# Fitting a nanobody to a helix of a bacterial monooxygenase

An arginine near the end of a helix was the most distinctive residue of this site on a putative bacterial monooxygenase. Arginine offers a partner both a long stem to lie against and a charged tip that donates hydrogen bonds. Every statement about binding here comes from computed structures and computed outcomes, with nothing measured.

Target sequence: MAREKHFDVIVIGGGQSGLAVGYYLRRTGLSYVILDDQEKAGGAWLQTWDSLKLFSPAEHSSLPGWVMPKDTEEYPRKDHVIQYLKDYEVRYKLPIERPVSVMGVQKHQQLFTLETSRGEYSSKAAGQCNRHMEKSLYS

Starting nanobody: QVQLVESGGGLVQAGGSLRLSCAASGSIASVEFLGWYRQAPGKQRELVAAIIPNPFIIYADSVKGRFTLSRDNAKNTVYLQMNSLKPEDTAVYYCNVGDSSSYWGQGTQVTVSS

Predicted structure:
């Protein structure tokens, strides 16, 4: 496989925030990839199930373009949310590479170079989409 | 449902400046995607600039450093400041926002003469 990959945009993180960014990038006509360090879909829900219980129905956790289907329980369970995120990736054919860990990012003029567990990537734009939803809620 | 009206286009000499406006019929404060596109005669509509969540600000290579996208939530308006205009910037310019990906207005014509 080629070790260098170049895209117009690289999104770091395949959780809810990264998937939302990927959804909107579909409308741009730009080449892009989402790099996620997890083995499978689910984002933060894979590790922090009980600490992230919601006080609201499933629609509160919905991503753009597709309202999360209701669970049979009062509040969405961990497995229901993970399945929704997995289905969301398939539904919109999001270009996700997993697992890929980003270990360093350098910018020279207008080019980002990313050192990853799968070799070097480069892009004209890069954004980190890990844990931003949790940060804004607790800041 | 948000309706969009583009304005601010016109005829300008190369090297000149224009500011395009996109007036929205409702609040854009919670809108996650804000973009400008352009279409020249005989070509496909192409992205010029976009604001995407968290916050990615994307510019097409051909306009980087010359165009600036911004928004004014109080006025429900998105702006595209275009400096150092070139004849190849000649096109009809369209704005689009998050939940209206299927809705395109009439656009505003920008013509750059040499």
């Amino acid at each position: 496989m080629a070790r260098e990959k170049h895209f117009d945009v690289i999104v770091i993180g395949g959780g809810q925030s990264g998937l939302a960014v990927g959804y909107y990038l579909r409308r741009t006509g730009l080449s892009y990839v989402i790099l996620d360090d997890q083995e499978k879909a689910g984002g933060a829900w894979l590790q922090t199930w009980d600490s992230l219980k919601l006080f609201s129905p499933a629609e509160h956790s919905s991503l753009p373009g597709w309202v999360m289907p209701k669970d049979t329980e009062e509040y969405p369970r961990k497995d229901h949310v993970i399945q929704y995120l997995k289905d969301y990736e398939v539904r919109y054919k999001l270009p996700i590479e997993r697992p890929v860990s980003v270990m360093g990012v350098q910018k020279h003029q207008q080019l980002f170079t990313l050192e990853t567990s799968r070799g070097e990537y480069s892009s004209k734009a890069a954004g980190q989409c890990n844990r931003h939803m949790e940060k804004s809620l607790y800041s | 449902q948000v309706q969009l009206v583009e304005s601010g286009g016109g005829l300008v000499q190369a090297g000149g400046s224009l500011r395009l406006s996109c007036a929205a019929s409702g609040s854009i404060a919670s809108v996650e995607f804000l973009g400008w596109y352009r279409q020249a005669p005989g070509k496909q509509r192409e992205l010029v600039a976009a604001i995407i969540p968290n916050p990615f600000i994307i510019y097409a290579d051909s306009v980087k450093g010359r165009f600036t996208l911004s928004r004014d939530n109080a006025k429900n308006t998105v702006y595209l400041q275009m400096n150092s205009l070139k004849p190849e910037d000649t096109a009809v310019y369209y704005c689009n926002v998050g939940d209206s990906s299927s809705y395109w207005g009439q656009g505003t014509q920008v013509t750059v003469s040499s």

Residues are numbered sequentially along each chain, not by an antibody scheme. In the starting model, that arginine, target Arg27, formed hydrogen bonds with Asn96 and the Gly98 backbone in the binder's CDR3 loop, while its own backbone bonded to framework Tyr37. In CDR1, binder Glu32 hydrogen-bonded to target Tyr24, and binder Phe33 lay against both Tyr24 and Arg27.

The binder's CDR2 residues Ile52, Phe56 and Ile58 covered a hydrophobic patch formed by target Val9, Val21, Leu25 and Leu30. From the framework, Leu47 rested on target Thr28 and Leu30, and Asp61 made a salt bridge with target Lys124. This design served as the initial running best.

## CDR1 and its neighbours along the helix

Trial 1, E32V+F33K+N54D, gave a far poorer predicted binder. The variant could not be placed reliably on the target, so only the old contacts offered clues. Valine could not supply the hydrogen bond from binder Glu32 to target Tyr24, and lysine replaced the Phe33 ring with a flexible, charged chain. Aspartate also put a charge where binder Asn54 had bonded to target Ser17. Any of these may have contributed.

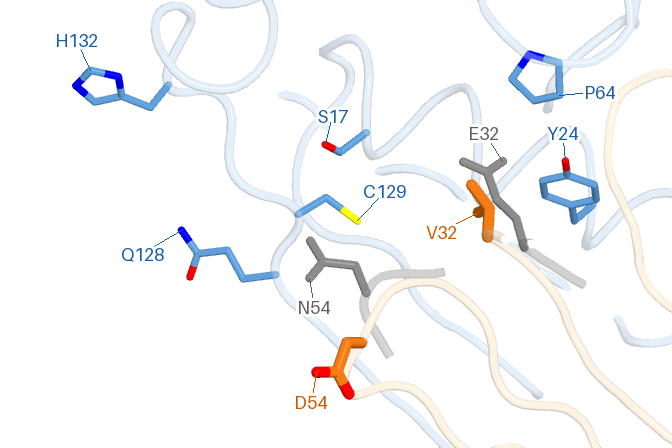
E32V and N54D are shown with target residues including Ser17 and Tyr24, with old side chains gray, new ones orange and target residues blue. The close-ups each come from a single predicted structure, whose polar contacts are dashed; the text goes by what most predictions agree on, which may be fewer bonds.

In trial 2, E32M+N54S+G98R made predicted affinity fall steeply. Again no trustworthy complex emerged. Methionine lacked the carboxylate that had bonded to target Tyr24, and serine had less reach toward target Ser17. Arginine at binder position 98 may also have brought bulk and like charge too close to target Arg27, but the effects could not be separated.

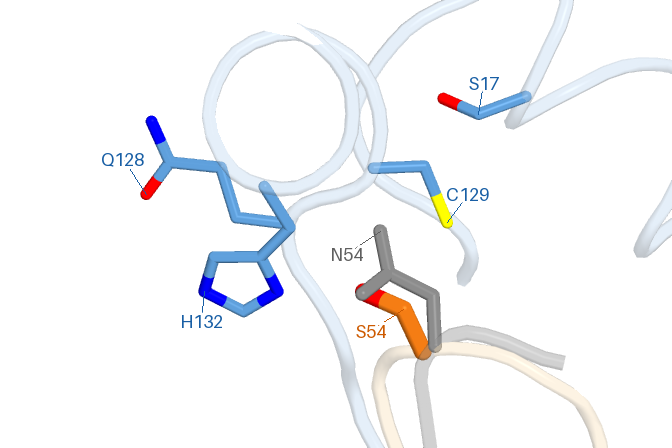
N54S is shown with target Ser17, Gln128, Cys129 and His132.

With F33E+I58F, the nanobody of trial 3 was much less likely to bind, by the model. Its position on the target was uncertain. Glutamate might look like a natural partner for target Arg27, but it cost the binder the flat ring that had covered both Arg27 and Tyr24. The larger phenylalanine at binder position 58 could also have crowded target Leu30.

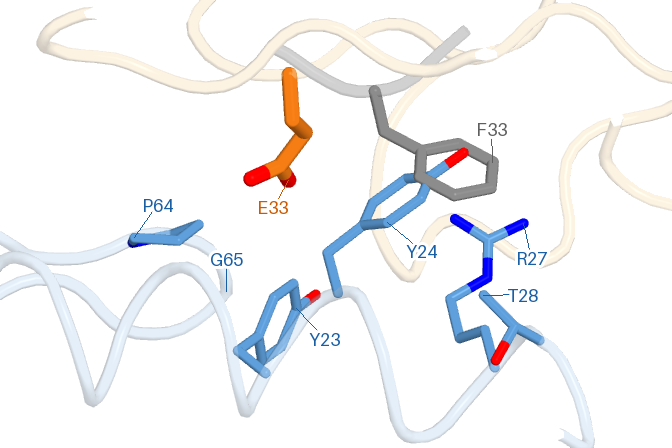
F33E is shown among target residues including Tyr23, Tyr24, Arg27 and Thr28.

Trial 4 combined F33Q+N96E+S101G, which was expected to hurt badly. No dependable structure was available to show new contacts. Glutamine removed the same aromatic ring, and glutamate altered a hydrogen-bonding partner of target Arg27, whereas binder Ser101 had only grazed that arginine. The first two substitutions were therefore the likelier causes. The starting design remained the running best.

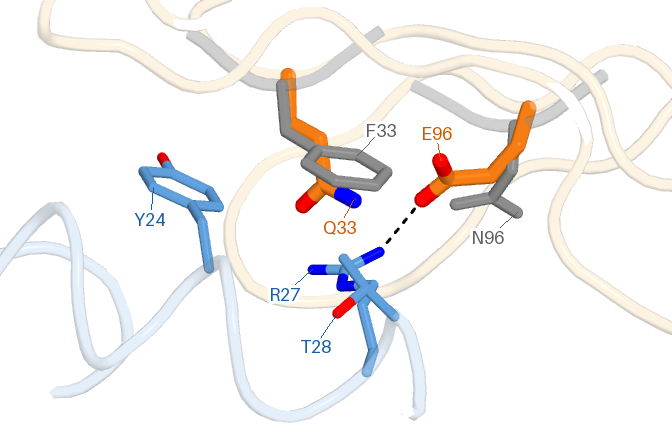
F33Q and N96E are shown with target Tyr24, Arg27 and Thr28.

## CDR2 and the hydrophobic patch

Trial 5 made the single substitution P53L, and predicted affinity rose. Binder Pro53 had rested on target Tyr24. Leucine reached target Ala20, Val21 and Lys135, and a backbone hydrogen bond linked it to Lys135. The small nonpolar side chains on this stretch of helix probably left room that a longer, branched residue could fill. P53L was carried forward.

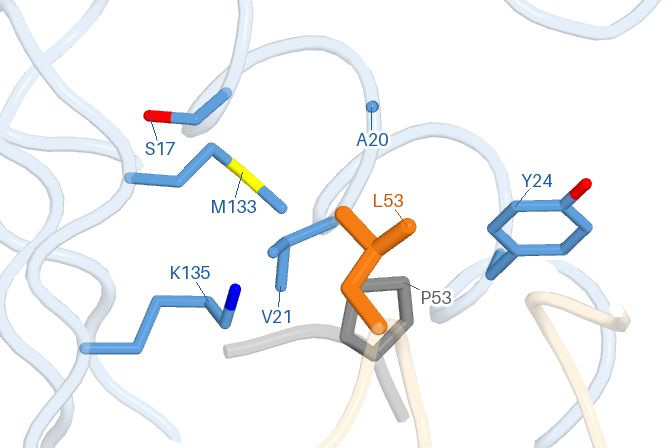
P53L is shown with target residues including Ala20, Val21, Tyr24 and Lys135.

Adding P55T+I58V+S101G in trial 6 produced a better predicted binder. Binder Pro55 had leaned on target Lys135, whereas threonine only brushed Met133. Valine at position 58 kept isoleucine's contacts with target Val9 and Leu30 but lost Leu137. Binder Gly101 lightly touched target Arg27, where serine had lacked a lasting contact in the running best.

Elsewhere, binder Phe33 gained contact with target Thr28, and binder Asp99 traded a hydrogen bond to target Tyr23 for a backbone bond to Tyr24. The backbone bonds from binder Leu53 to target Lys135 and from binder Gly98 to target Arg27 disappeared. These mixed changes did not clearly explain the gain, and all three substitutions entered the running best together.

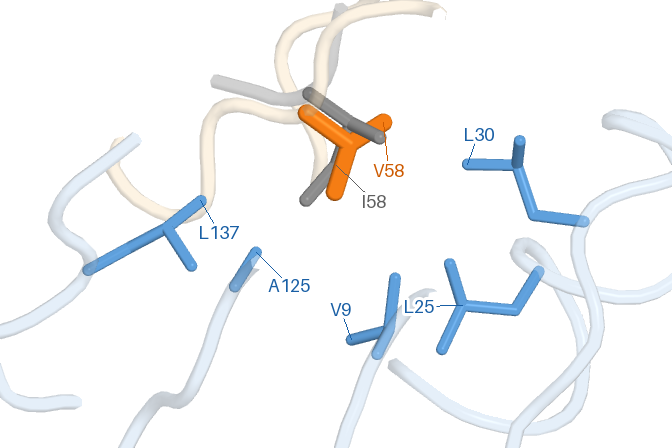
I58V is shown with target Val9, Leu25, Leu30, Ala125 and Leu137.

Trial 7 tried F56G+Y59L, and predicted affinity dropped sharply. Binder Phe56 had spanned target Val9, Val21, Ala126, Gly127 and Leu137, but glycine merely skimmed Ala126 and Gly127. Binder Tyr59 had hardly touched target Ser139, and leucine found no stable partner.

The nanobody also shifted. Its Glu32 moved against target Ser17, Ala20 and Val21 and lost the hydrogen bond to Tyr24, while its Phe33 and Tyr37 lost their packing and hydrogen bond, respectively, with target Arg27. This suggested that the ring at position 56 helped to seat the whole binder, although F56G was not tested alone. Neither substitution was kept.

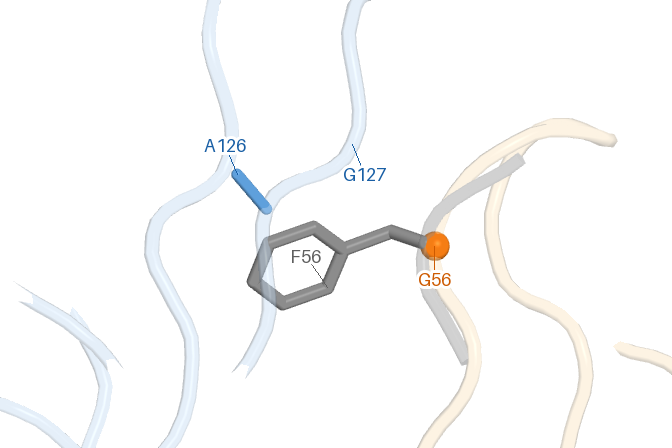
F56G is shown with target Ala126 and Gly127, with the old binder laid onto the new pose.

## CDR2 and CDR3 on either side of the site

After I52K+N96S+G98D in trial 8, the model judged binding far less likely. It offered no reliable arrangement of the two proteins. Binder Ile52 had nestled among target Val21, Tyr24 and Leu25, where a lysine would probably have had to shed water without finding an opposite charge. Serine shortened the side chain that had bonded to target Arg27, and aspartate added charge where binder Gly98 had just reached target Tyr24 and Arg27. The running best stood.

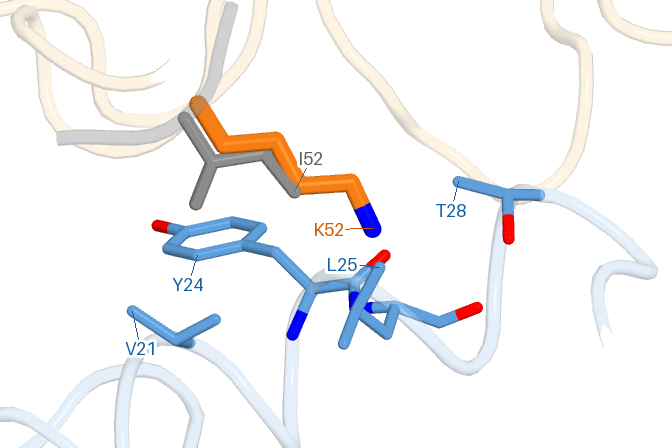
I52K is shown with target Val21, Tyr24, Leu25 and Thr28, with the variant laid onto the earlier design's pose.

Trial 9 introduced N54T+S102D, a pair expected to help. By this stage binder Asn54 had no persistent target contact, and threonine made none either. At binder position 102, aspartate turned serine's hydrogen bond with target Arg27 into a salt bridge. That charge pairing was the most plausible source of the gain, though it was not isolated. Binder Leu53 lost contact with target Met133, and binder Asp99 lost its backbone bond to target Tyr24. Both substitutions joined the running best.

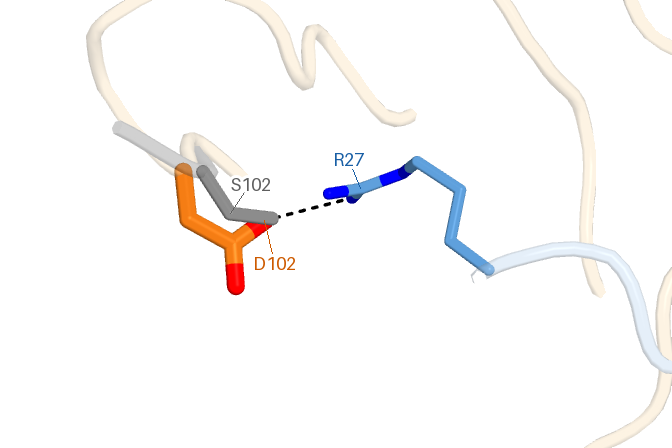
S102D is shown with target Arg27.

I52E+L53I, in trial 10, yielded a much poorer predicted binder. With no credible complex, the explanation had to come from the running best. There, binder Ile52 lay on target Val21, Tyr24 and Leu25, and binder Leu53 on target Ser17, Ala20, Val21 and Tyr24. Charges of both signs at position 52 had now accompanied large losses, consistent with a need for a nonpolar residue. Isoleucine, which branches closer to the backbone than leucine, may also have fitted position 53 less well.

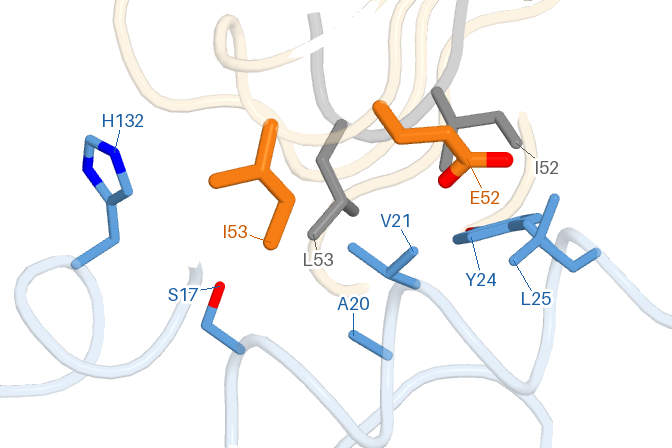
L53I and I52E are shown with target residues including Ala20, Val21, Tyr24 and Leu25.

## Around target Arg27 and across to the strands

Predicted affinity was next compared for Y59L+N96S in trial 11, and it fell. Binder Tyr59 had made only a glancing contact with target Leu30, which leucine did not maintain. Serine at position 96 lost asparagine's hydrogen bond to target Arg27, and binder Phe33 slipped off target Thr28. Serine can form hydrogen bonds, but it was probably too short here. A contribution from Y59L could not be excluded, and both were set aside.

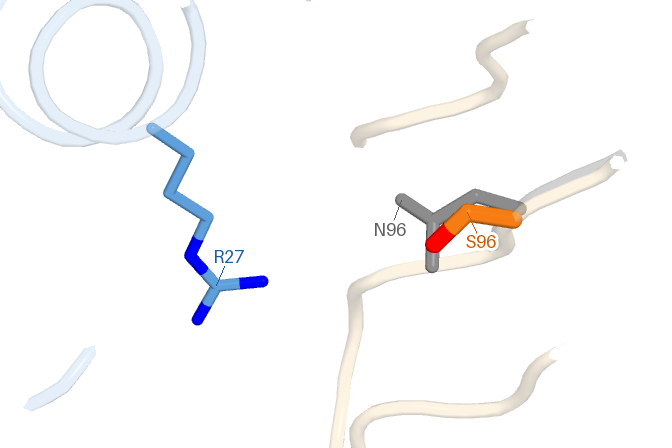
N96S is shown with target Arg27.

Trial 12 tested F33L alone, a substitution expected to hurt. Leucine still lay against target Tyr24 and Arg27 but no longer reached Thr28. Because nothing else was substituted, this was the clearest evidence about binder position 33. Hydrophobic character was apparently not enough, and the broad phenylalanine ring seemed to cover the helix better. Phe33 stayed.

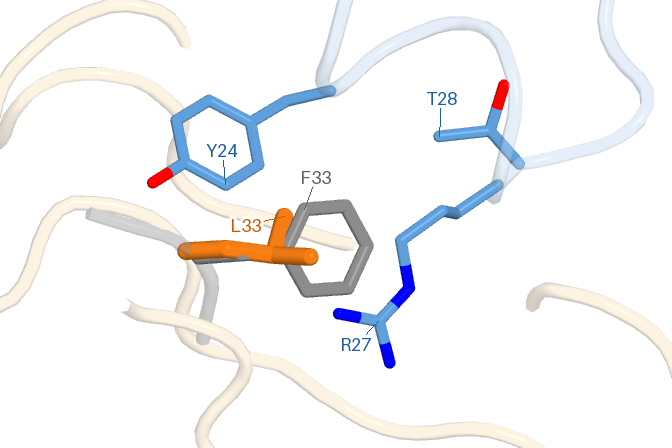
F33L is shown with target Tyr24, Arg27 and Thr28.

The F56W+N96R+D102G variant of trial 13 was less likely to bind, by the model. Tryptophan kept contact with target Val21 and Gly127 but exchanged Val9 and Ala126 for Val11 and Cys129. Neither Arg96 nor Gly102 of the binder held on to the target, so the hydrogen bond and salt bridge to target Arg27 from those positions were lost. Binder Asp99 formed its own salt bridge with Arg27, apparently without making up the difference. The effect of tryptophan itself remained unknown, and the variant was dropped.

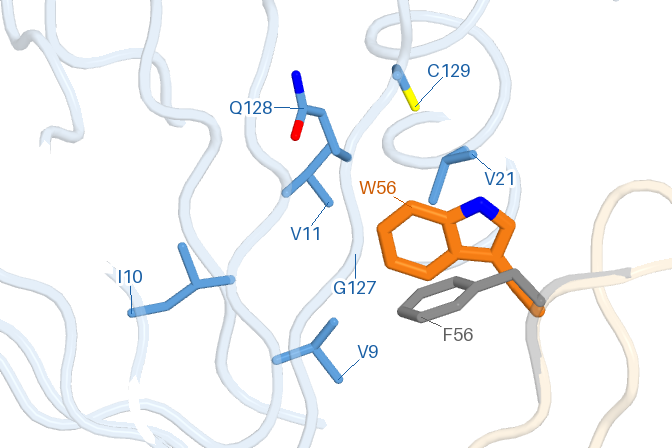
F56W is shown with target residues including Val9, Val11, Val21, Gly127 and Cys129.

In trial 14, G98V left predicted affinity about the same. Binder Gly98 had scarcely touched target Tyr24 and Arg27, whereas valine settled against both. There was evidently room for a side chain, but the added contact brought no clear benefit, and the running best kept glycine.

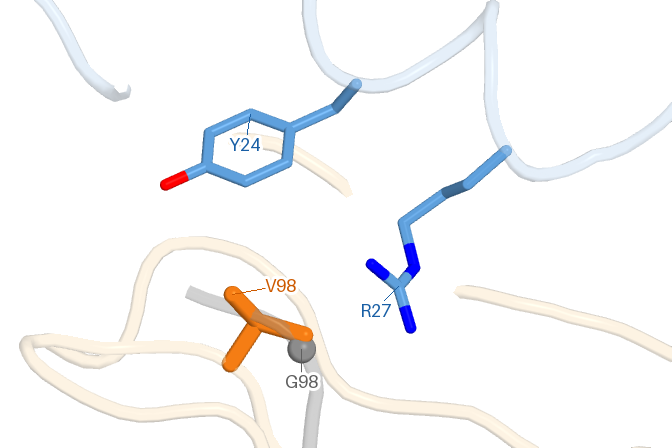
G98V is shown with target Tyr24 and Arg27.

Trial 15, G98E, was expected neither to help nor to hurt appreciably. In place of glycine's faint contacts, glutamate lay along target Tyr24 and Arg27, hydrogen-bonded to Tyr23 and formed a salt bridge with Arg27. Binder Tyr37 also gained a hydrogen bond to that arginine. The contacts did not explain the flat result, although the cost of dehydrating and immobilizing a glutamate may have offset them. Gly98 was again retained.

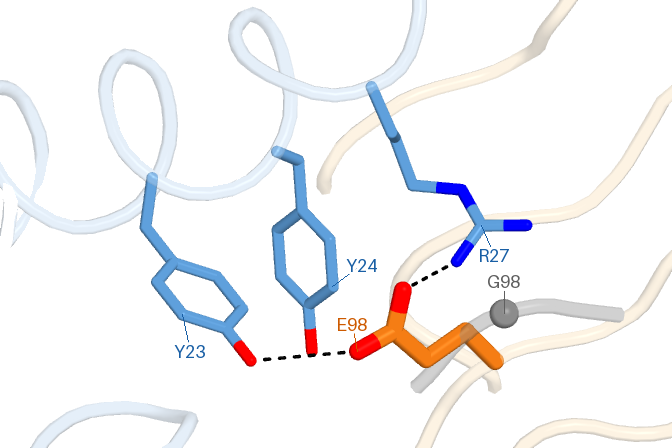
G98E is shown with target Tyr23, Tyr24 and Arg27.

With F33G+N96D in trial 16, predicted affinity fell a long way. Where binder Phe33 had covered target Tyr24, Arg27 and Thr28, glycine only grazed Tyr24. Aspartate at position 96 converted a hydrogen bond with target Arg27 into a salt bridge, but binder Asp102 lost its own. Target Tyr24 also lost its hydrogen bond to binder Glu32 and its contact with binder Leu53. Removing the ring probably loosened the surrounding interface, though N96D may have shared the blame.

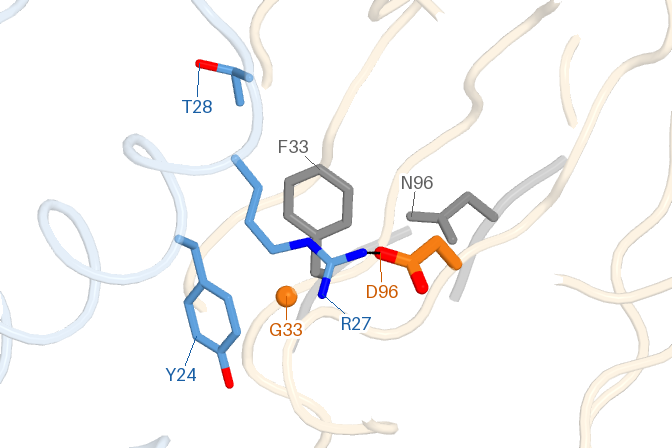
F33G and N96D are shown with target Tyr24, Arg27 and Thr28.

## The whole interface

The best design overall was the one from trial 9, carrying P53L+N54T+P55T+I58V+S101G+S102D. It was a far better predicted binder than the starting nanobody, and its interface was modelled with confidence.

Final nanobody: QVQLVESGGGLVQAGGSLRLSCAASGSIASVEFLGWYRQAPGKQRELVAAIILTTFIVYADSVKGRFTLSRDNAKNTVYLQMNSLKPEDTAVYYCNVGDSGDYWGQGTQVTVSS

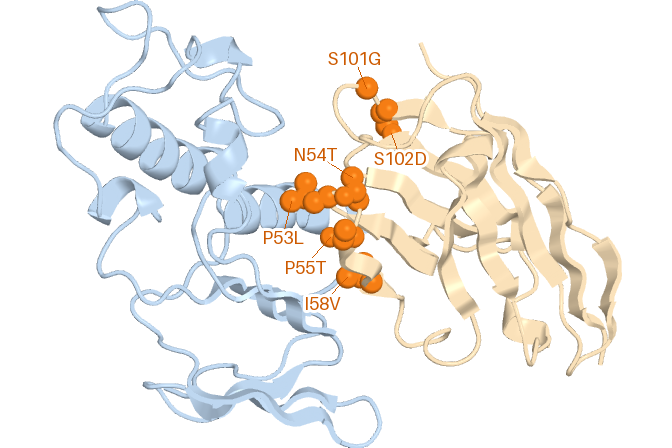
The whole final complex is shown with the target pale blue, the binder pale orange and the side chains that differ from the start as orange spheres.

The predictions favored a binder that covered the target's helix and nearby strands with well-fitted nonpolar side chains. Binder Phe33 lay across target Tyr24, Arg27 and Thr28, while binder Phe56 bridged helix and strands. Aliphatic residues at binder positions 47, 52, 53 and 58 completed the cover, and leucine at 53 was the only substitution predicted to help when tested alone.

Around this core, the favored design placed polar partners. Binder Tyr37, Asn96 and an acidic Asp102 held target Arg27, and binder Glu32 bonded to target Tyr24. Framework Asp61 and Lys64, neither of which was varied, engaged the side chain and backbone of target Lys124. Binder position 98 accepted valine or glutamate without predicted gain.

The predictions argued against replacing Phe33, even with leucine. On the weaker evidence of combined substitutions, they also disfavored a charge at position 52, removal of the ring at 56, and replacement of Glu32 or Asn96. They favored keeping both phenylalanines and their aliphatic neighbours, with a negative charge at position 102 to meet the target's arginine.